Biochemist: The target is a phage tail protein from Pseudonocardia.

Target sequence: MAATPLNVAEPFSALDGLEVVYVPVIAATTNIPTRVEINAGTDLTSEITAWEGFEVEPGEIEIRRLGKRLRGSIPGEITITSGRLDILADRGNDDVRDVLPDGTVGYIVFMDEGDTPTKLMDIWPVRVNRLSKIRSMENATLLRVRFTHDELPVEDIVIPAAV

Starting minibinder sequence: SKRERRRLQRRYQKKLAALKNFLAVLAAYKKMLKKNGKGKLGKKLKRNIDVAKRTIKRIKKKMAKLAKAIAAQ

This is the structural model for those sequences.
Amino acid sequence: MAATPLNVAEPFSALDGLEVVYVPVIAATTNIPTRVEINAGTDLTSEITAWEGFEVEPGEIEIRRLGKRLRGSIPGEITITSGRLDILADRGNDDVRDVLPDGTVGYIVFMDEGDTPTKLMDIWPVRVNRLSKIRSMENATLLRVRFTHDELPVEDIVIPAAV
Amino acid sequence: SKRERRRLQRRYQKKLAALKNFLAVLAAYKKMLKKNGKGKLGKKLKRNIDVAKRTIKRIKKKMAKLAKAIAAQ
């Protein structure tokens, strides 16, 4: 008898269909949005040029025992690597400055295979720490949105069906 | 110009769609608050209603500015 093999994956990337939606309000205390709440959001996907963060970092508390060579550990503080989105600025100023000014609270929703019912989404509660303009002589003008995080994300949630 | 009018009209239509979505969310939240608005859910609903109301007001203000700009073309 042998262990059951894990399924052989079909790999994919963000270029294959990642959609990113800003959702301003979610009623459920679970932070799981309804279809109506998602639809009231702003689809940021086409305007995002880069992103970083949105990573949960578990901590450890080291345990050292007299006379032991092994350093053990127990779970420590959890931190979040703060999220960042780089978004195109619009020549006519119809861009994310209307949606995510400093201090805005809400949720960033990642839909790794697009907004398709049966697929999964991750919901990241956020507050906008700073929206700043990045000027370049060689590249497009960007709006860099940095977030702070006071709550853990809710991950691998089935996207609700279209109503 | 004709091109500029069309651009402004497209922006207006996007704002109108957003307004309709937020009106639907606001109506749903008010209904939920009436039915069962106590505890953590009630506090969250009240905050969300305030956010939705402010967002609706902002969208309407931008739509009014766009309507003026369209009329000037």

Structural biologist: All the structures and binding outcomes here are computed predictions, and none comes from an experiment.

Biochemist: The first trial is K44V+N48Y, in the binder's second helix. What do the original residues touch?

Structural biologist: K44 hydrogen-bonds to the target's N31, Y107 and the backbone of I26 and A28, and lies against A27. N48 bonds to the same I26 backbone and contacts target V25. The variant ranks far lower than the start, with no reliable placement on the target. Lost hydrogen bonds or tyrosine's bulk could be responsible.

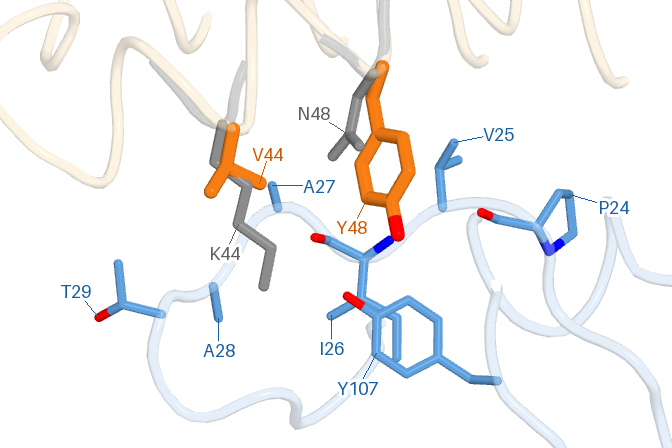
N48Y+K44V laid onto the earlier design's pose near target V25, I26, A27 and A28, with old side chains gray, new ones orange and target residues blue. These views use one predicted model apiece and draw its polar contacts as dashes; some don't hold up in repeat predictions, and the text doesn't count them.

Biochemist: What about F22I, in the first helix?

Structural biologist: F22 rests on the target's P24 and A40. The replacement outperforms the start by a wide margin in silico and becomes the best design so far. I22 only grazes those residues and target V25, but binder Y29 and R58 gain hydrogen bonds to the backbone of target A27 and D98, respectively, and binder V51 reaches P24. The smaller side chain probably lets both helices settle better.

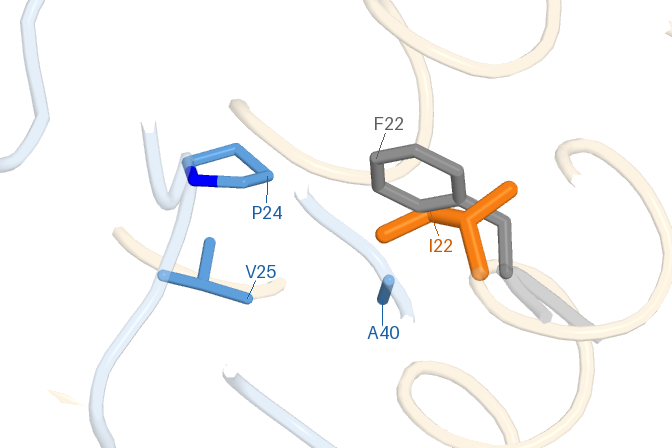
F22I beside target P24, V25 and A40.

Biochemist: How does K44W+R58L fare?

Structural biologist: K44 bonds to the target's I26–A28 loop and N31, and R58 to its D98 backbone. The pair is far inferior by the score, and its binding position is uncertain. Trading two flexible, charged hydrogen-bond donors for hydrophobic groups may weaken both attachments.

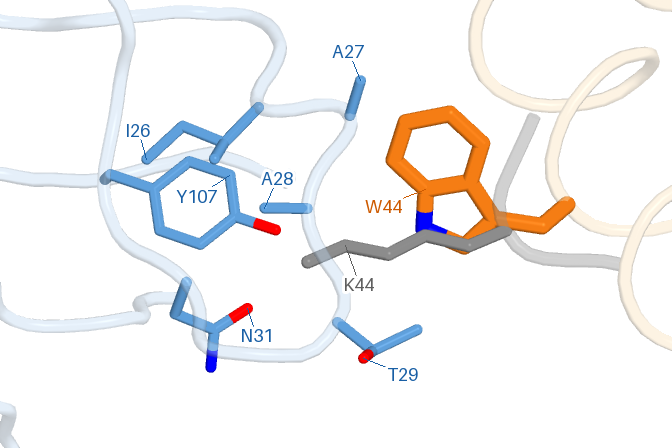
K44W near target I26, A27, A28, N31 and Y107.

Biochemist: And R11K+K40R, which keeps both charges?

Structural biologist: R11, in the first helix, lies against target D94 and forms a salt bridge with it; K40, in the second, contacts target T29. This ranks lower. R40 still meets T29, while K11 keeps the bridge but loses the packing. Arginine's broad tip may fit better there, though either replacement could be the cause.

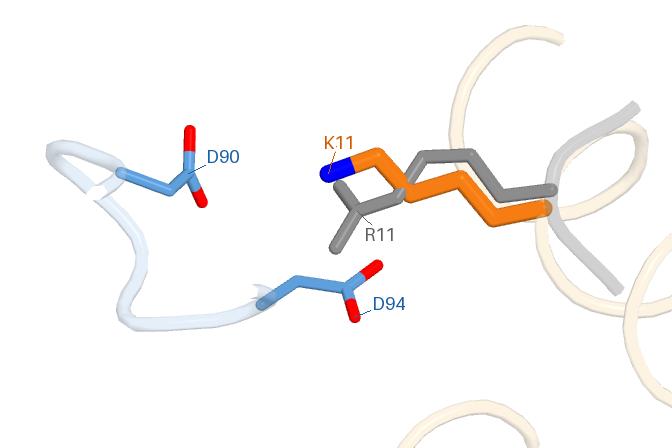
R11K with target D90 and D94.

Biochemist: What happens with N21M+T55S?

Structural biologist: N21 sits against target N39 and A40 and bonds to the N39 backbone; T55 just brushes target P24. The ranking hardly moves, so neither replacement is kept. M21 retains the packing without the bond, S55 has no lasting contact, and binder V51 picks up target V105. That hydrogen bond seems dispensable here.

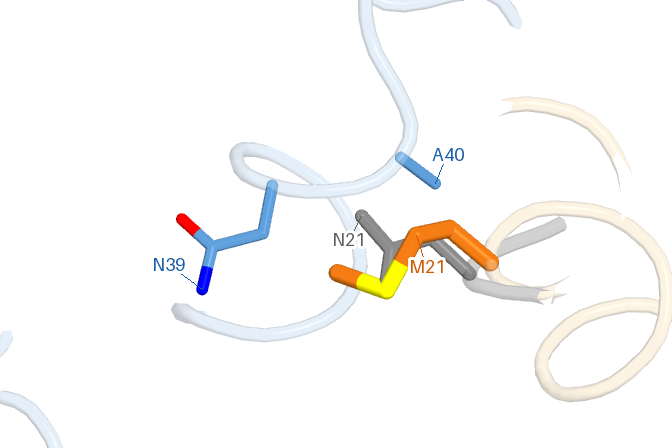
N21M with target N39 and A40.

Biochemist: Next is K15M+V51F, one in each helix.

Structural biologist: K15 forms a salt bridge with target D94, and V51 nestles against target P24 and V25. The variant underperforms heavily in silico. M15 loses steady contact, F51 touches the same partners as valine, and binder K62 loses a bond to the target's N93 backbone. The missing charge pair, crowding by the ring, or both may explain it.

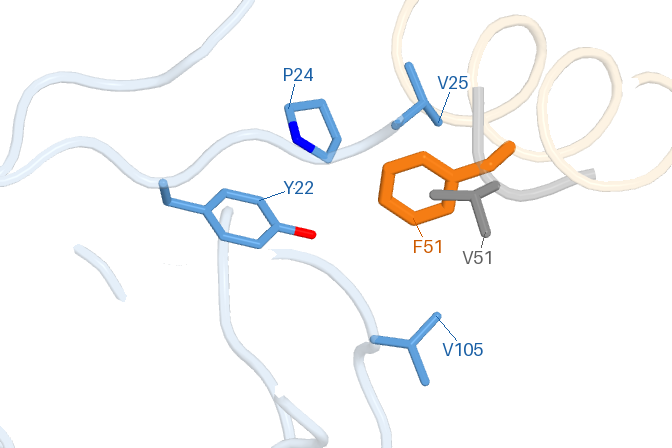
V51F among target Y22, P24, V25 and V105.

Biochemist: What does Y29R+R58P do?

Structural biologist: Y29 covers the target's V25, A27 and E37, bonding to E37 and the A27 backbone; R58 bonds to the D98 backbone. The result ranks much lower, and no dependable bound arrangement emerges. Arginine lacks the aromatic ring, and proline tends to break helices, so either could be damaging.

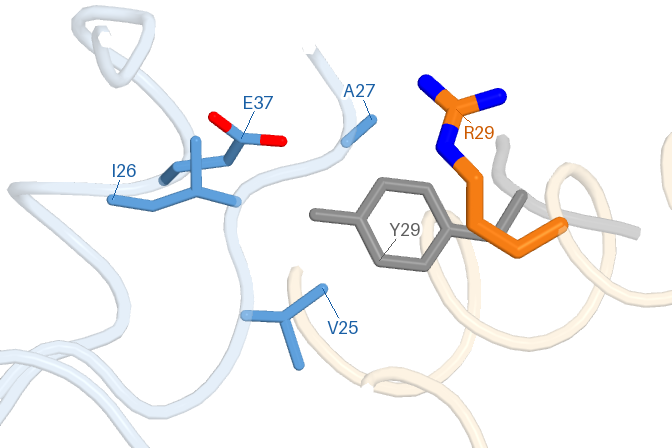
Y29R near target V25, I26, A27 and E37.

Biochemist: And A18H+K44R?

Structural biologist: A18, in the first helix, has no stable target contact. K44 lies on target A27 and bonds to N31 and the I26 and A28 backbone. The pair is superior by the score and becomes the best design so far. H18 bonds to the target's A40 backbone, while R44 adds bonds to Y107 and the A27 backbone and packs against T29. Binder I22 and V25 settle onto A40, although Y29, V51 and K62 each lose a contact. The added hydrogen bonds plausibly help, but the credit cannot be divided.

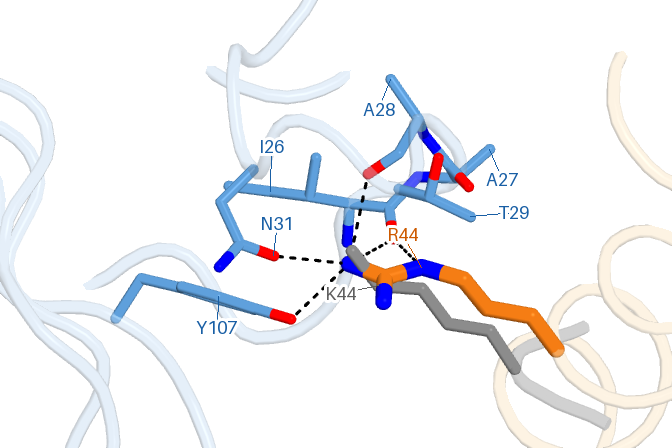
K44R with the target's I26–T29 loop, N31 and Y107.

Biochemist: Then comes N21R+R44E.

Structural biologist: N21 contacts target N39 and A40, and R44 holds the network around the I26–T29 loop. This is greatly inferior by the score, with no trustworthy docked position. Glutamate cannot donate hydrogen bonds, and backbone carbonyl oxygens would likely repel it, though R21 may also contribute.

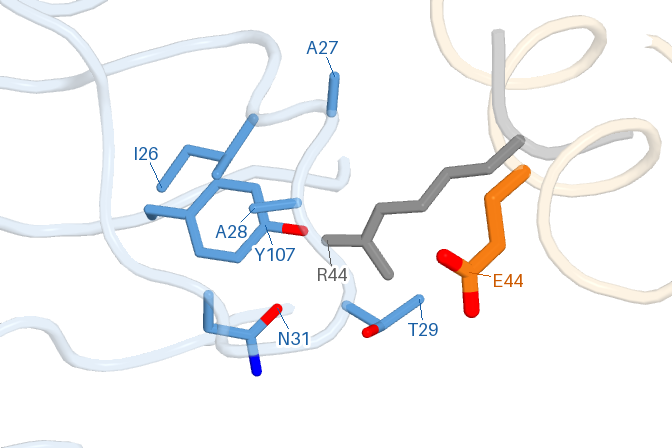
R44E near the target's I26–T29 loop, N31 and Y107.

Biochemist: What about R44L alone?

Structural biologist: It removes the arginine that bonds to that loop, N31 and Y107. The design underperforms in silico. L44 keeps only the packing against target A27, which suggests that arginine's polar reach adds something leucine cannot supply.

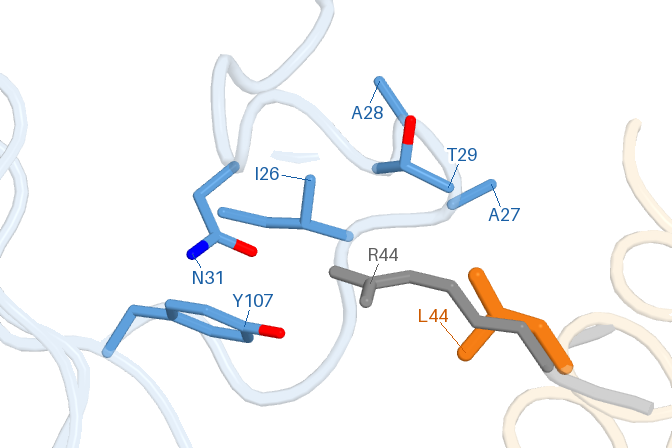
R44L beside target I26, A27, A28, N31 and Y107.

Biochemist: How does A24E+V25L, in the first helix, compare?

Structural biologist: Binder A24 skims target V36, and binder V25 rests on V36 and A40. The variant ranks higher and is now the best design so far. E24 still only skims V36, but L25 extends to target E37 as well. Binder L41 gains target A27, while binder N21 slips off A40. Leucine probably covers this stretch of target helix more fully, although the glutamate could help too.

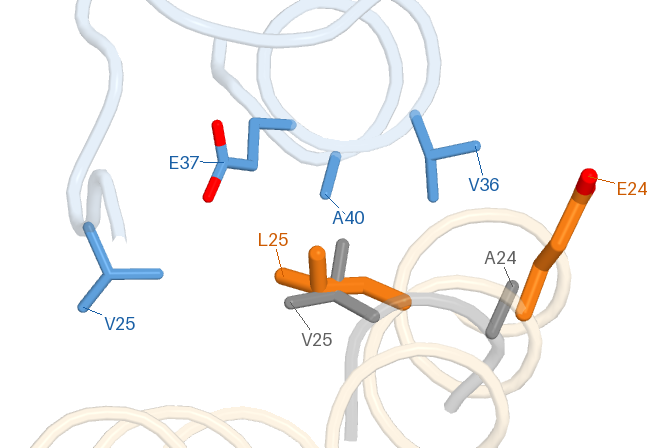
V25L+A24E with target V25, V36, E37 and A40.

Biochemist: And K38T+R54E?

Structural biologist: Neither K38, in the binder's connecting loop, nor R54, in its second helix, touches the target consistently. The score is essentially unchanged, and the pair is dropped. The new residues also stay clear, which likely explains the tolerance, though binder R44 loses its packing on target T29.

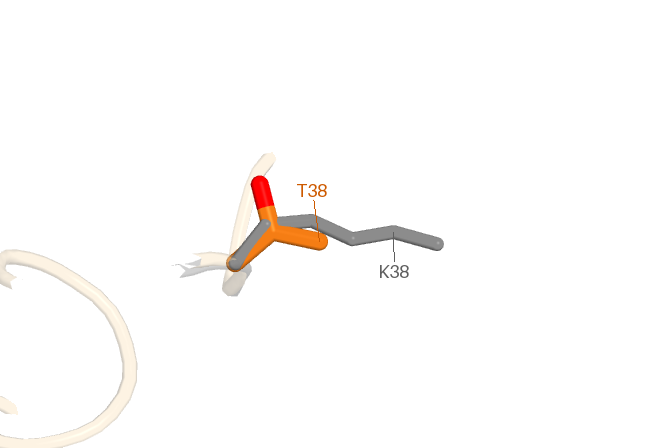
K38T, with no target residue close enough to be drawn.

Biochemist: What comes of R11H+H18W?

Structural biologist: At this stage R11 forms its salt bridge with target D90, and H18 bonds to the target's A40 backbone. The variant ranks about level and is not adopted. W18 preserves that bond, and H11 lies against target D94 and bonds to it. Binder R7 takes over the D90 bridge and binder L45 meets target A27, so substitute contacts may offset the loss.

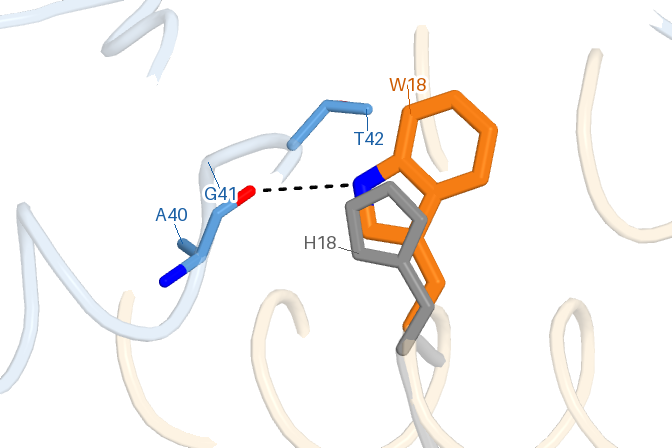
H18W with target A40, G41 and T42.

Biochemist: What about R44K+D50R?

Structural biologist: R44 makes its many bonds around the target loop, while D50 has no regular partner on the target. The pair performs about equally in silico and is set aside. K44 keeps only the I26 backbone bond and A27 packing, R50 finds no partner, and binder L41 leaves A27. Apparently the full arginine network is not essential.

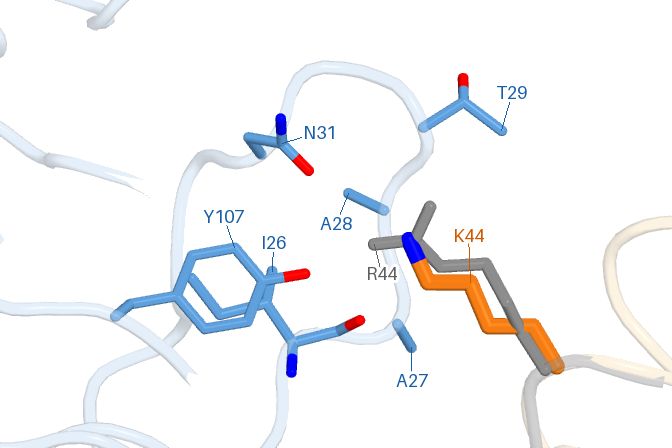
R44K with the target's I26–T29 loop, N31 and Y107.

Biochemist: And R11D+L25V?

Structural biologist: R11 pairs with target D90, and L25 spans target V36, E37 and A40. This is inferior by the score. D11 makes no steady contact, and binder V25 reaches only V36. Binder N21 regains A40, but L41 loses A27. An acid facing target aspartates and a shorter hydrophobic side chain are both plausible costs.

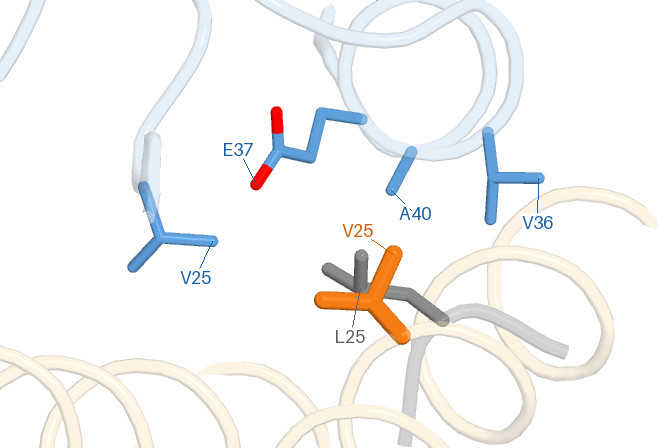
L25V with target V25, V36, E37 and A40.

Biochemist: How does E24L+N48I turn out?

Structural biologist: E24 lightly touches target V36; N48 contacts target V25 and bonds to the I26 backbone. The variant ranks lower. L24 stays peripheral, and I48 packs against V25 and A27 without the bond. Binder L41 loses A27, and R44 loses T29 and its A28 backbone bond. Asparagine may help keep the loop aligned, though its effect is not isolated.

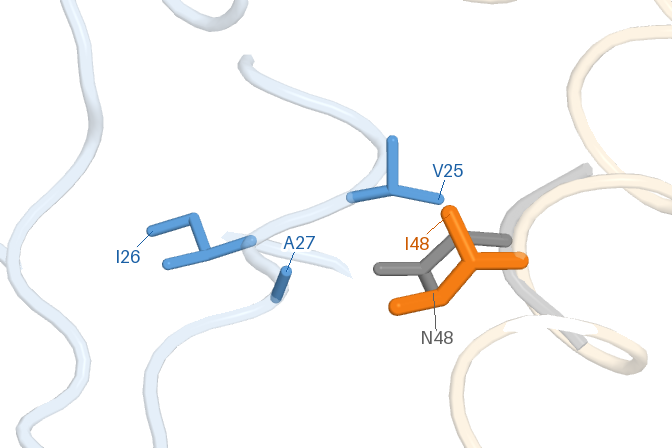
N48I with target V25, I26 and A27.

Biochemist: What about Y29H+R44I?

Structural biologist: Y29 lies across target V25, A27 and E37 and bonds to E37, while R44 grips the loop. The score shows no real change, so the pair is not kept. H29 retains A27 and E37, including the bond, and I44 touches only A27. Binder L25 gains target V25 and binder M32 gains A27, which L41 loses. Repacking might compensate, but the contacts do not clearly explain why this holds up when R44L does not.

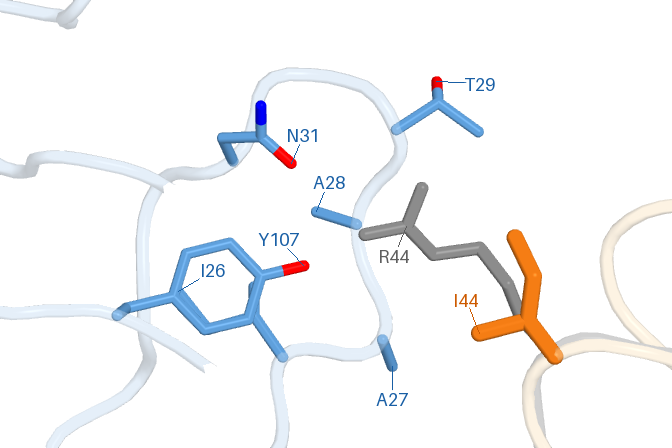
R44I beside the target's I26–T29 loop, N31 and Y107.

Biochemist: Which design is best overall?

Structural biologist: The one carrying A18H+F22I+A24E+V25L+K44R. It ranks far higher than the start, and its interface is predicted with confidence.

Final sequence: SKRERRRLQRRYQKKLAHLKNILELLAAYKKMLKKNGKGKLGKRLKRNIDVAKRTIKRIKKKMAKLAKAIAAQ

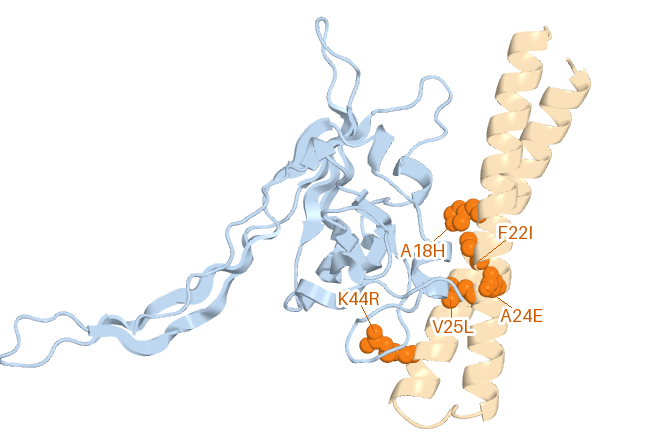
The whole final complex, with the target pale blue, the binder pale orange and side chains that differ from the start as orange spheres.

Biochemist: So what does this target want from a binder?

Structural biologist: The predictions favor well-fitted hydrophobic side chains surrounded by hydrogen-bond donors. On the target's V36–A40 stretch, that means isoleucine rather than phenylalanine at binder position 22, the clearest single gain, and leucine at 25. A ring that can bond to target E37 suits binder position 29, and one that can bond to the A40 backbone suits 18.

Along the target's V25–T29 loop, they favor arginine at binder position 44, asparagine at 48 and a compact valine at 51, although lysine and isoleucine at 44 are tolerated alongside other replacements. Positive residues at binder positions 11, 15 and 62 complement target D90, D94 and D98, respectively.

They disfavor leucine at binder position 44. With less certainty, because these come in pairs, they also argue against acids at 11 or 44, valine or tryptophan at 44, methionine at 15, arginine at 29, tyrosine or isoleucine at 48, phenylalanine at 51, and leucine or proline at 58.